Scientist: The target is a CinA family protein from Massilicoli timonensis.

Target sequence: MEINEKMMELVAALRRSNLHIATCESLTAGLFAAHVASIAHASQVLKGGIIAYQNEVKEQIVGVPAALIKQHGVVSSACVKAMAKAVKERFRCEIGISFSGNAGPDCLEGKPVGCVYMGIALHEECFAYELQLKGSRNAIREQCVCIGCEELLKLIKRAA

Starting minibinder: QREYTLPYNFPSDEDGKPTEEALKKIEEFREKAFELVDKDASDEEFEELNKKYSGYASIRRHR

Colleague: All structures and changes in binding here are computed, not measured.

Scientist: What does R2->I + F10->V do to the binder?

Colleague: Predicted affinity is much lower. In the binder's first strand, I2 keeps the backbone hydrogen bonds to target E124 and C126 but loses arginine's salt bridge to E125. In the following loop, the smaller V10 no longer reaches target L133 and I147. Either loss could be responsible.

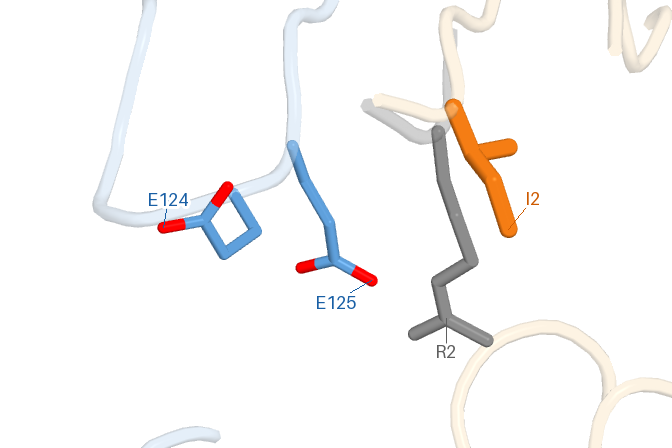
R2->I near target E124 and E125, with the old side chain gray, the new one orange and target residues blue. Throughout, dashed lines are the polar contacts of just the one model drawn; some don't hold up in repeat predictions, and the text doesn't count them.

Scientist: And T5->D + Y8->K, both in that strand?

Colleague: That variant is computed to be strongly unfavorable. D5 and K8 form salt bridges with target K81 and E151, respectively. But position 5 stops touching target E130, and lysine lacks tyrosine's packing against target L131 and E151. Charge pairing seems a poor substitute for the ring's broad surface.

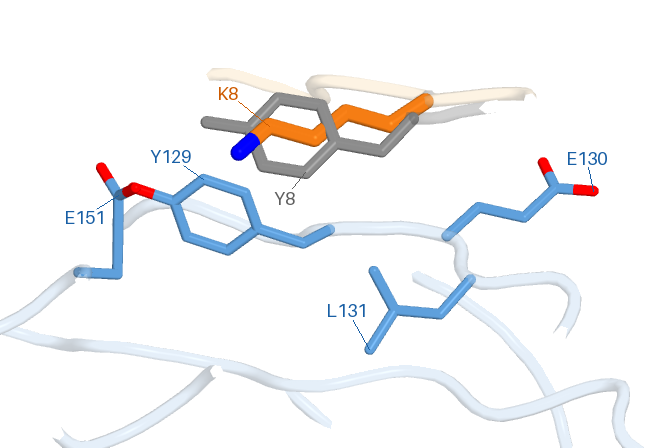
Y8->K beside target Y129, E130, L131 and E151.

Scientist: How does Q1->R + L6->W fare?

Colleague: It is far less likely to bind, by the model. Originally, terminal Q1 touches target E124, while L6 lies against target F127 and Y129 and hydrogen-bonds through its backbone to A128 and E130. The variant cannot be placed reliably, so crowding by tryptophan is only a guess.

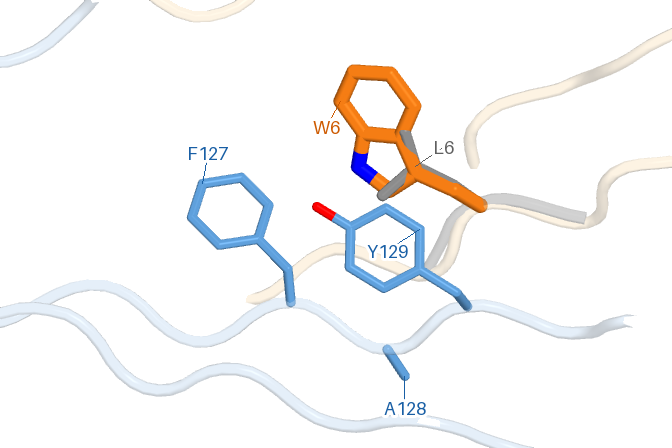
L6->W with target F127, A128 and Y129.

Scientist: What about F34->Q + V37->T in the first helix?

Colleague: It is predicted to bind much worse. Binder F34 rests against target F127, K154, L155 and R158, whereas glutamine reaches only L155 and R158. Position 37 just grazes the target either way. This largely nonpolar patch probably suits polar replacements poorly.

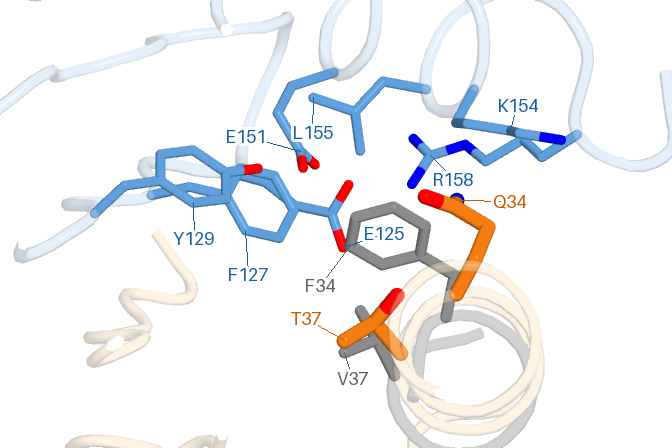
F34->Q + V37->T among target E125, F127, Y129, E151, K154, L155 and R158.

Scientist: Suppose we take P7->N + D38->W?

Colleague: Predicted affinity is essentially unchanged, so the start remains the incumbent. In the strand, N7 adds a hydrogen bond to target E130. On the helix, W38 still lies against target R158, giving up a salt bridge there but also removing a negative charge near target E125. Gains and losses may cancel.

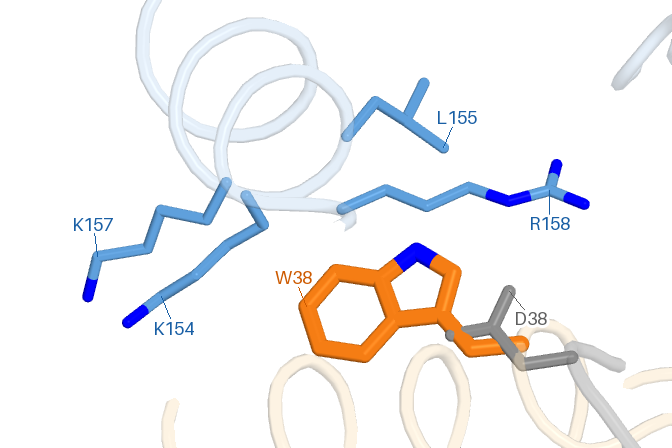
D38->W near target K154, L155, K157 and R158.

Scientist: And P7->H + R30->Y?

Colleague: The pair is predicted to diminish binding. H7 touches target E130 as proline does. On the helix, Y30 stays against target K154 but loses arginine's packing and salt bridge with E151, a plausible cost. Binder T5 also loses its hydrogen bond to target K81.

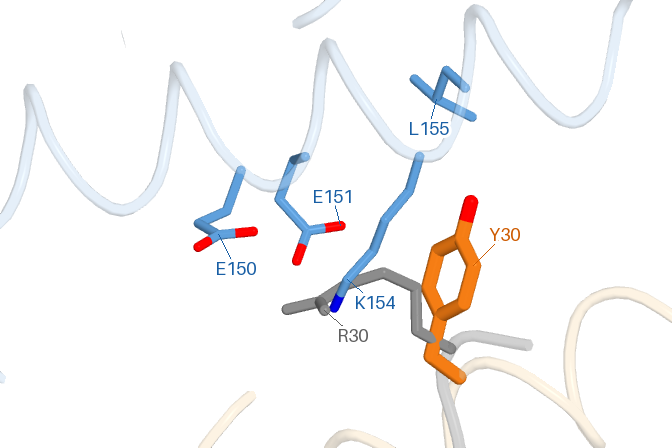
R30->Y facing target E150, E151, K154 and L155.

Scientist: What happens with Y8->S + S12->T?

Colleague: Predicted affinity falls steeply. S8 keeps the backbone hydrogen bond to target E130, but loses the packing on Y129, L131 and E151 and the hydrogen bond to E151. In the loop, T12 only brushes target K134. Strand pairing alone seems insufficient at position 8.

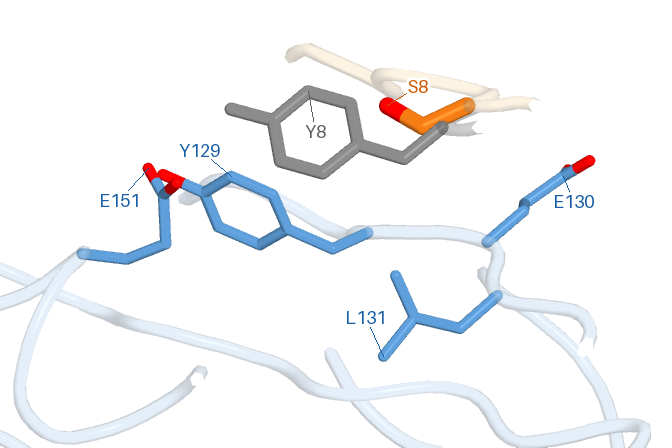
Y8->S with target Y129, E130, L131 and E151.

Scientist: How about P7->Y + D38->E?

Colleague: By the model, this is much less likely to bind. Y7 still touches target E130. E38 loses contact with target R158 while staying near the like-charged E125. It may be keeping aspartate's repulsion without its attraction, though the tyrosine could also contribute.

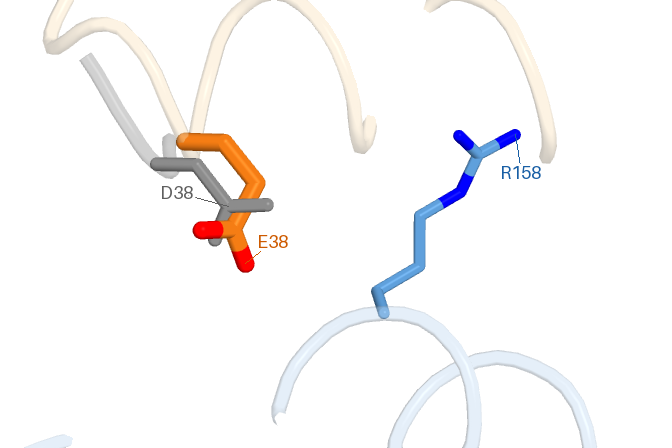
D38->E and target R158.

Scientist: What comes of T5->I + H62->D?

Colleague: This variant is predicted to bind better and becomes the incumbent. I5 keeps its packing on target E130 but cannot hydrogen-bond to K81. Near the binder's C-terminus, D62 replaces histidine's hydrogen bond to that lysine with a salt bridge. Isoleucine also suits strands, so either mutation could help.

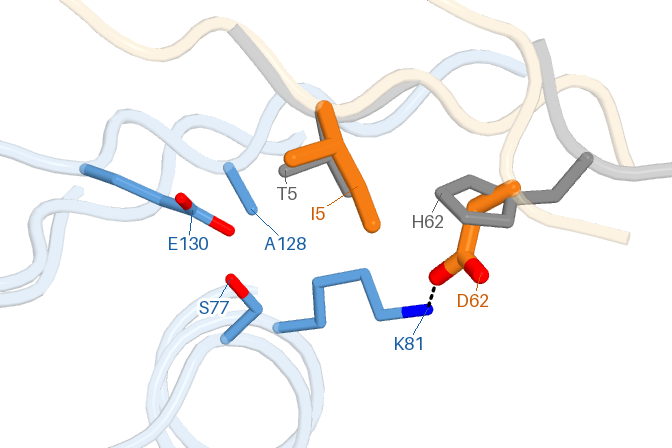
T5->I + H62->D around target S77, K81, A128 and E130.

Scientist: On that background, what does A22->E + R30->K do?

Colleague: It is computed to be highly unfavorable. Helix position 22 has no lasting target contact in either form, and K30 keeps arginine's contacts with target E151 and K154, including the salt bridge to E151. Binder F10 slips off target L133, but the contacts don't explain so large a drop.

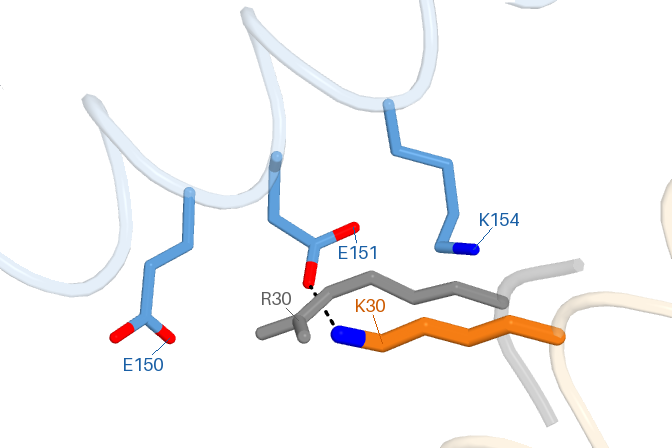
R30->K beside target E150, E151 and K154.

Scientist: And Y4->W + D62->W?

Colleague: Predicted binding stays about level, and the incumbent stands. In the strand, W4 preserves the backbone bonds to target C126 and A128 and the packing on F127, and also reaches E125. W62 exchanges the salt bridge for packing on target S77, A78 and K81. That added surface may offset the lost charge pair and the N-terminus releasing target E124.

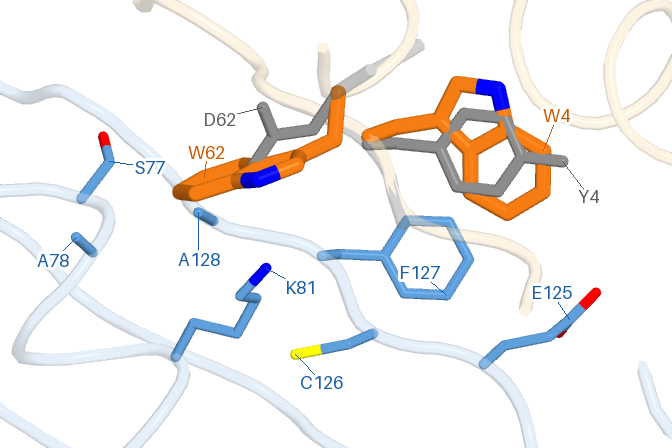
Y4->W + D62->W with target S77, A78, K81 and E125 through A128.

Scientist: What about E31->R + F34->L on the helix?

Colleague: The model predicts little difference, so neither is kept. Binder E31 only skims target K154, and R31 makes no lasting contact. L34 retains phenylalanine's contacts with target F127, K154, L155 and R158. Set beside the glutamine variant, this suggests the position needs nonpolar bulk, not necessarily a ring.

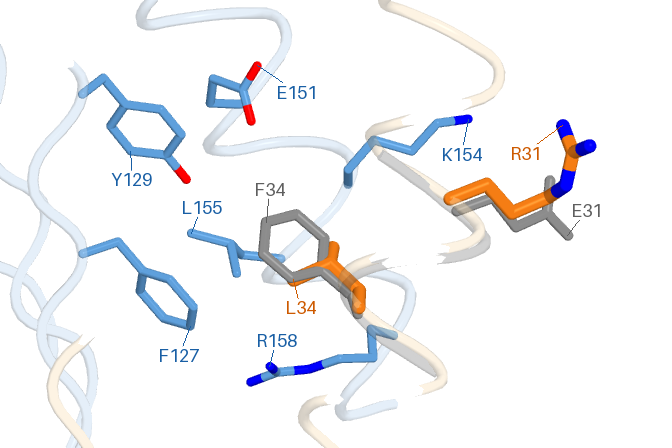
E31->R + F34->L near target F127, Y129, E151, K154, L155 and R158.

Scientist: How does Q1->M + V37->I turn out?

Colleague: Predicted affinity is higher, making this the new incumbent. Where glutamine touches only target E124, flexible M1 also lies along K85, E125 and C126. I37 meets target F127 as valine does, although binder F34 loses that contact. Methionine's wider packing is the likelier explanation, but its effect is not isolated.

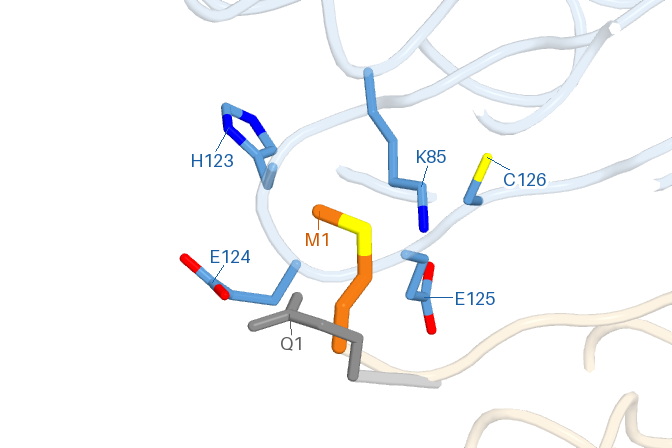
Q1->M against target K85, H123, E124, E125 and C126.

Scientist: And N9->D + S12->P?

Colleague: That is predicted to bind worse. At the strand's end, D9 only grazes target Q132, where asparagine has no stable contact. P12 loses most of serine's contact with target K134. Proline may restrict the loop awkwardly, though the added charge could matter too.

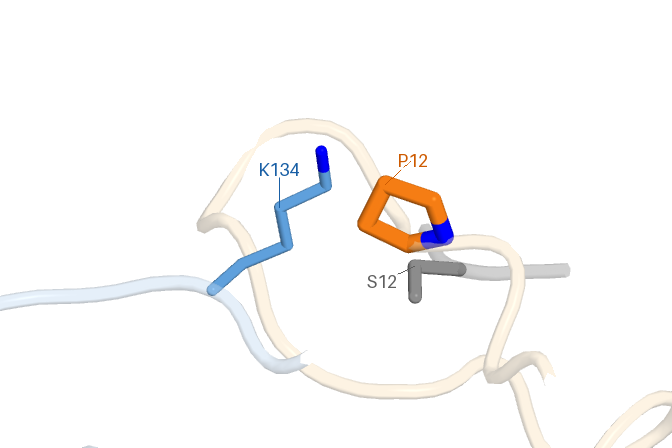
S12->P near target K134.

Scientist: What does P7->V + S54->K give?

Colleague: The combination is computed to be unfavorable. The binder docks differently, with V7 against target Y129 where proline touches E130. Loop position 54 makes no steady contact before or after, so the contacts don't reveal what drives the shift.

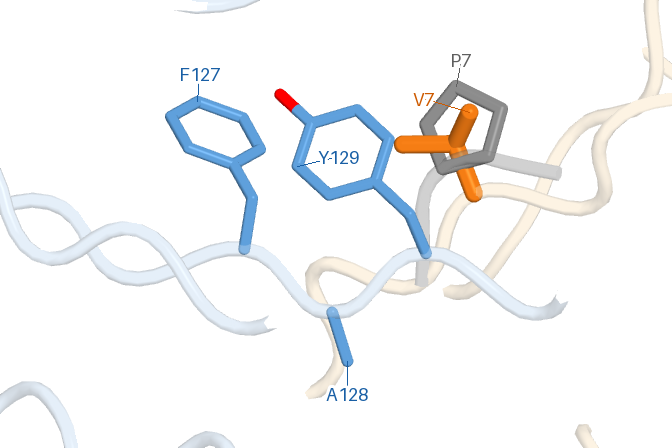
P7->V near target F127, A128 and Y129, with the old binder laid onto the new pose.

Scientist: And R2->F + P7->Y?

Colleague: They are predicted to diminish binding sharply, and the binder again sits differently. F2 lands on target L133, abandoning the backbone bonds to E124 and C126 and the salt bridge to E125. Y7 moves from target E130 to F127 and Y129. Arginine may help hold the strand in register, but P7->Y also appears in an earlier poor variant.

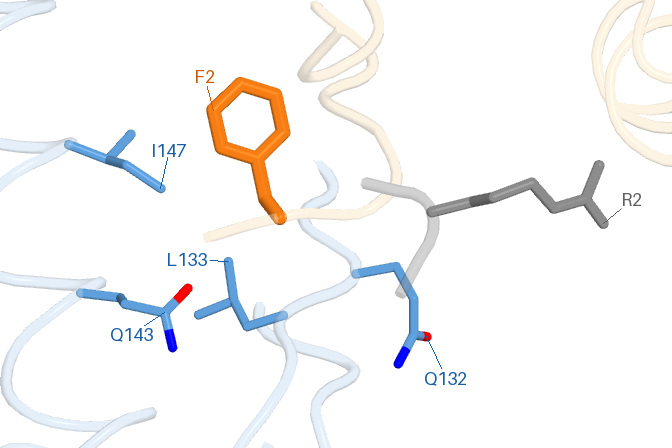
R2->F near target Q132, L133, Q143 and I147, with the old binder laid onto the new pose.

Scientist: What about M1->V + Y8->Q?

Colleague: Predicted affinity is far lower. The shorter V1 keeps target E124 and E125 but loses K85 and C126. Q8 retains target Y129 and the backbone bond to E130, while losing L131 and E151. Every variant replacing Y8 fares badly, which points to the tyrosine, though each carries another mutation.

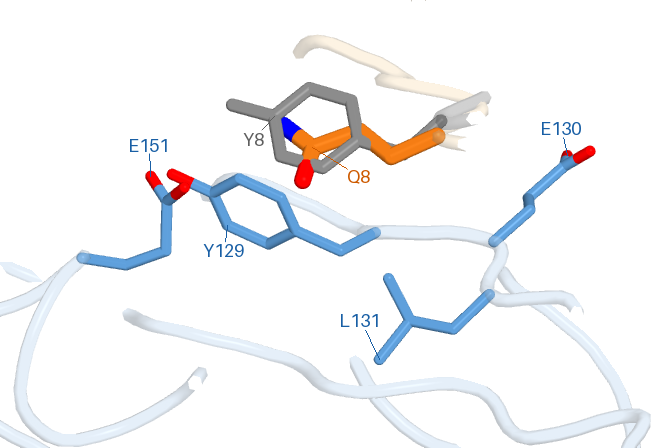
Y8->Q beside target Y129, E130, L131 and E151.

Scientist: And P7->V + P11->N?

Colleague: This pair is predicted to boost binding and becomes the incumbent. V7 touches target E130 as proline does, and loop position 11 still has no steady contact. Nearby, binder F10 regains target L133, and binder S12 trades packing on target K134 for a backbone hydrogen bond. Removing the prolines may let the strand and loop settle more closely. Since P7->V scores as unfavorable in the model alongside S54->K, its effect seems to depend on its partner.

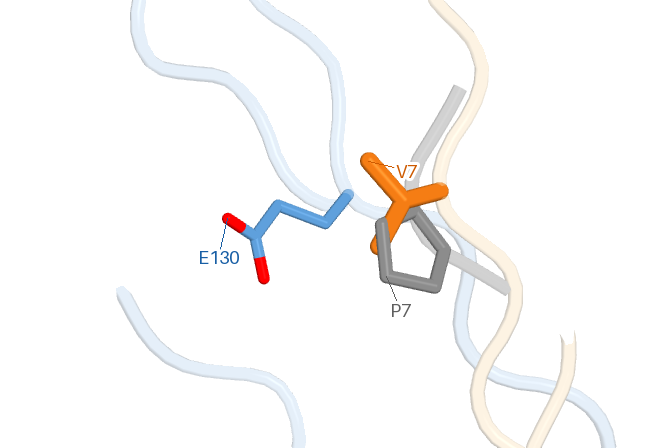
P7->V against target E130.

Scientist: Which design is best overall?

Colleague: That last variant, carrying Q1->M + T5->I + P7->V + P11->N + V37->I + H62->D. It is predicted to bind far better than the start, with a confidently modelled interface.

Final minibinder: MREYILVYNFNSDEDGKPTEEALKKIEEFREKAFELIDKDASDEEFEELNKKYSGYASIRRDR

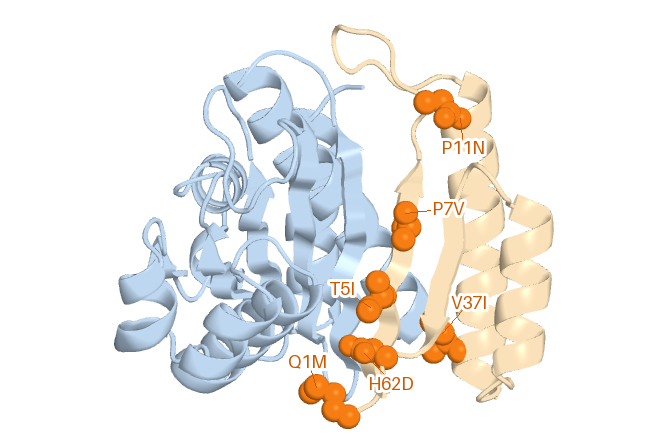
The whole final complex, with the target pale blue, the binder pale orange and side chains that differ from the start as orange spheres.

Scientist: So what does this target want from a binder?

Colleague: The predictions favor a strand whose backbone, at binder positions 2, 4, 6 and 8, pairs with target E124 through E130. Along it, they favor methionine at 1, arginine at 2 for target E125, an aromatic at 4 and leucine at 6 against target F127, and tyrosine at 8 reaching target Y129, L131 and E151. The best design also has branched nonpolar residues at 5 and 7, with F10 covering target L133 and I147.

On the binder's helix, they favor arginine at 30 for target E151 and phenylalanine or leucine at 34 near target L155. Binder E3 and D62 pair with target K81, and binder D38 with target R158, though tryptophan appears tolerated at 38 and 62.

Because the mutations come in pairs, individual preferences are inferences. The predictions argue against replacing binder R2, Y8 or R30, shrinking F10, making position 34 polar, or placing tryptophan at 6, tyrosine at 7, proline at 12 or glutamate at 38.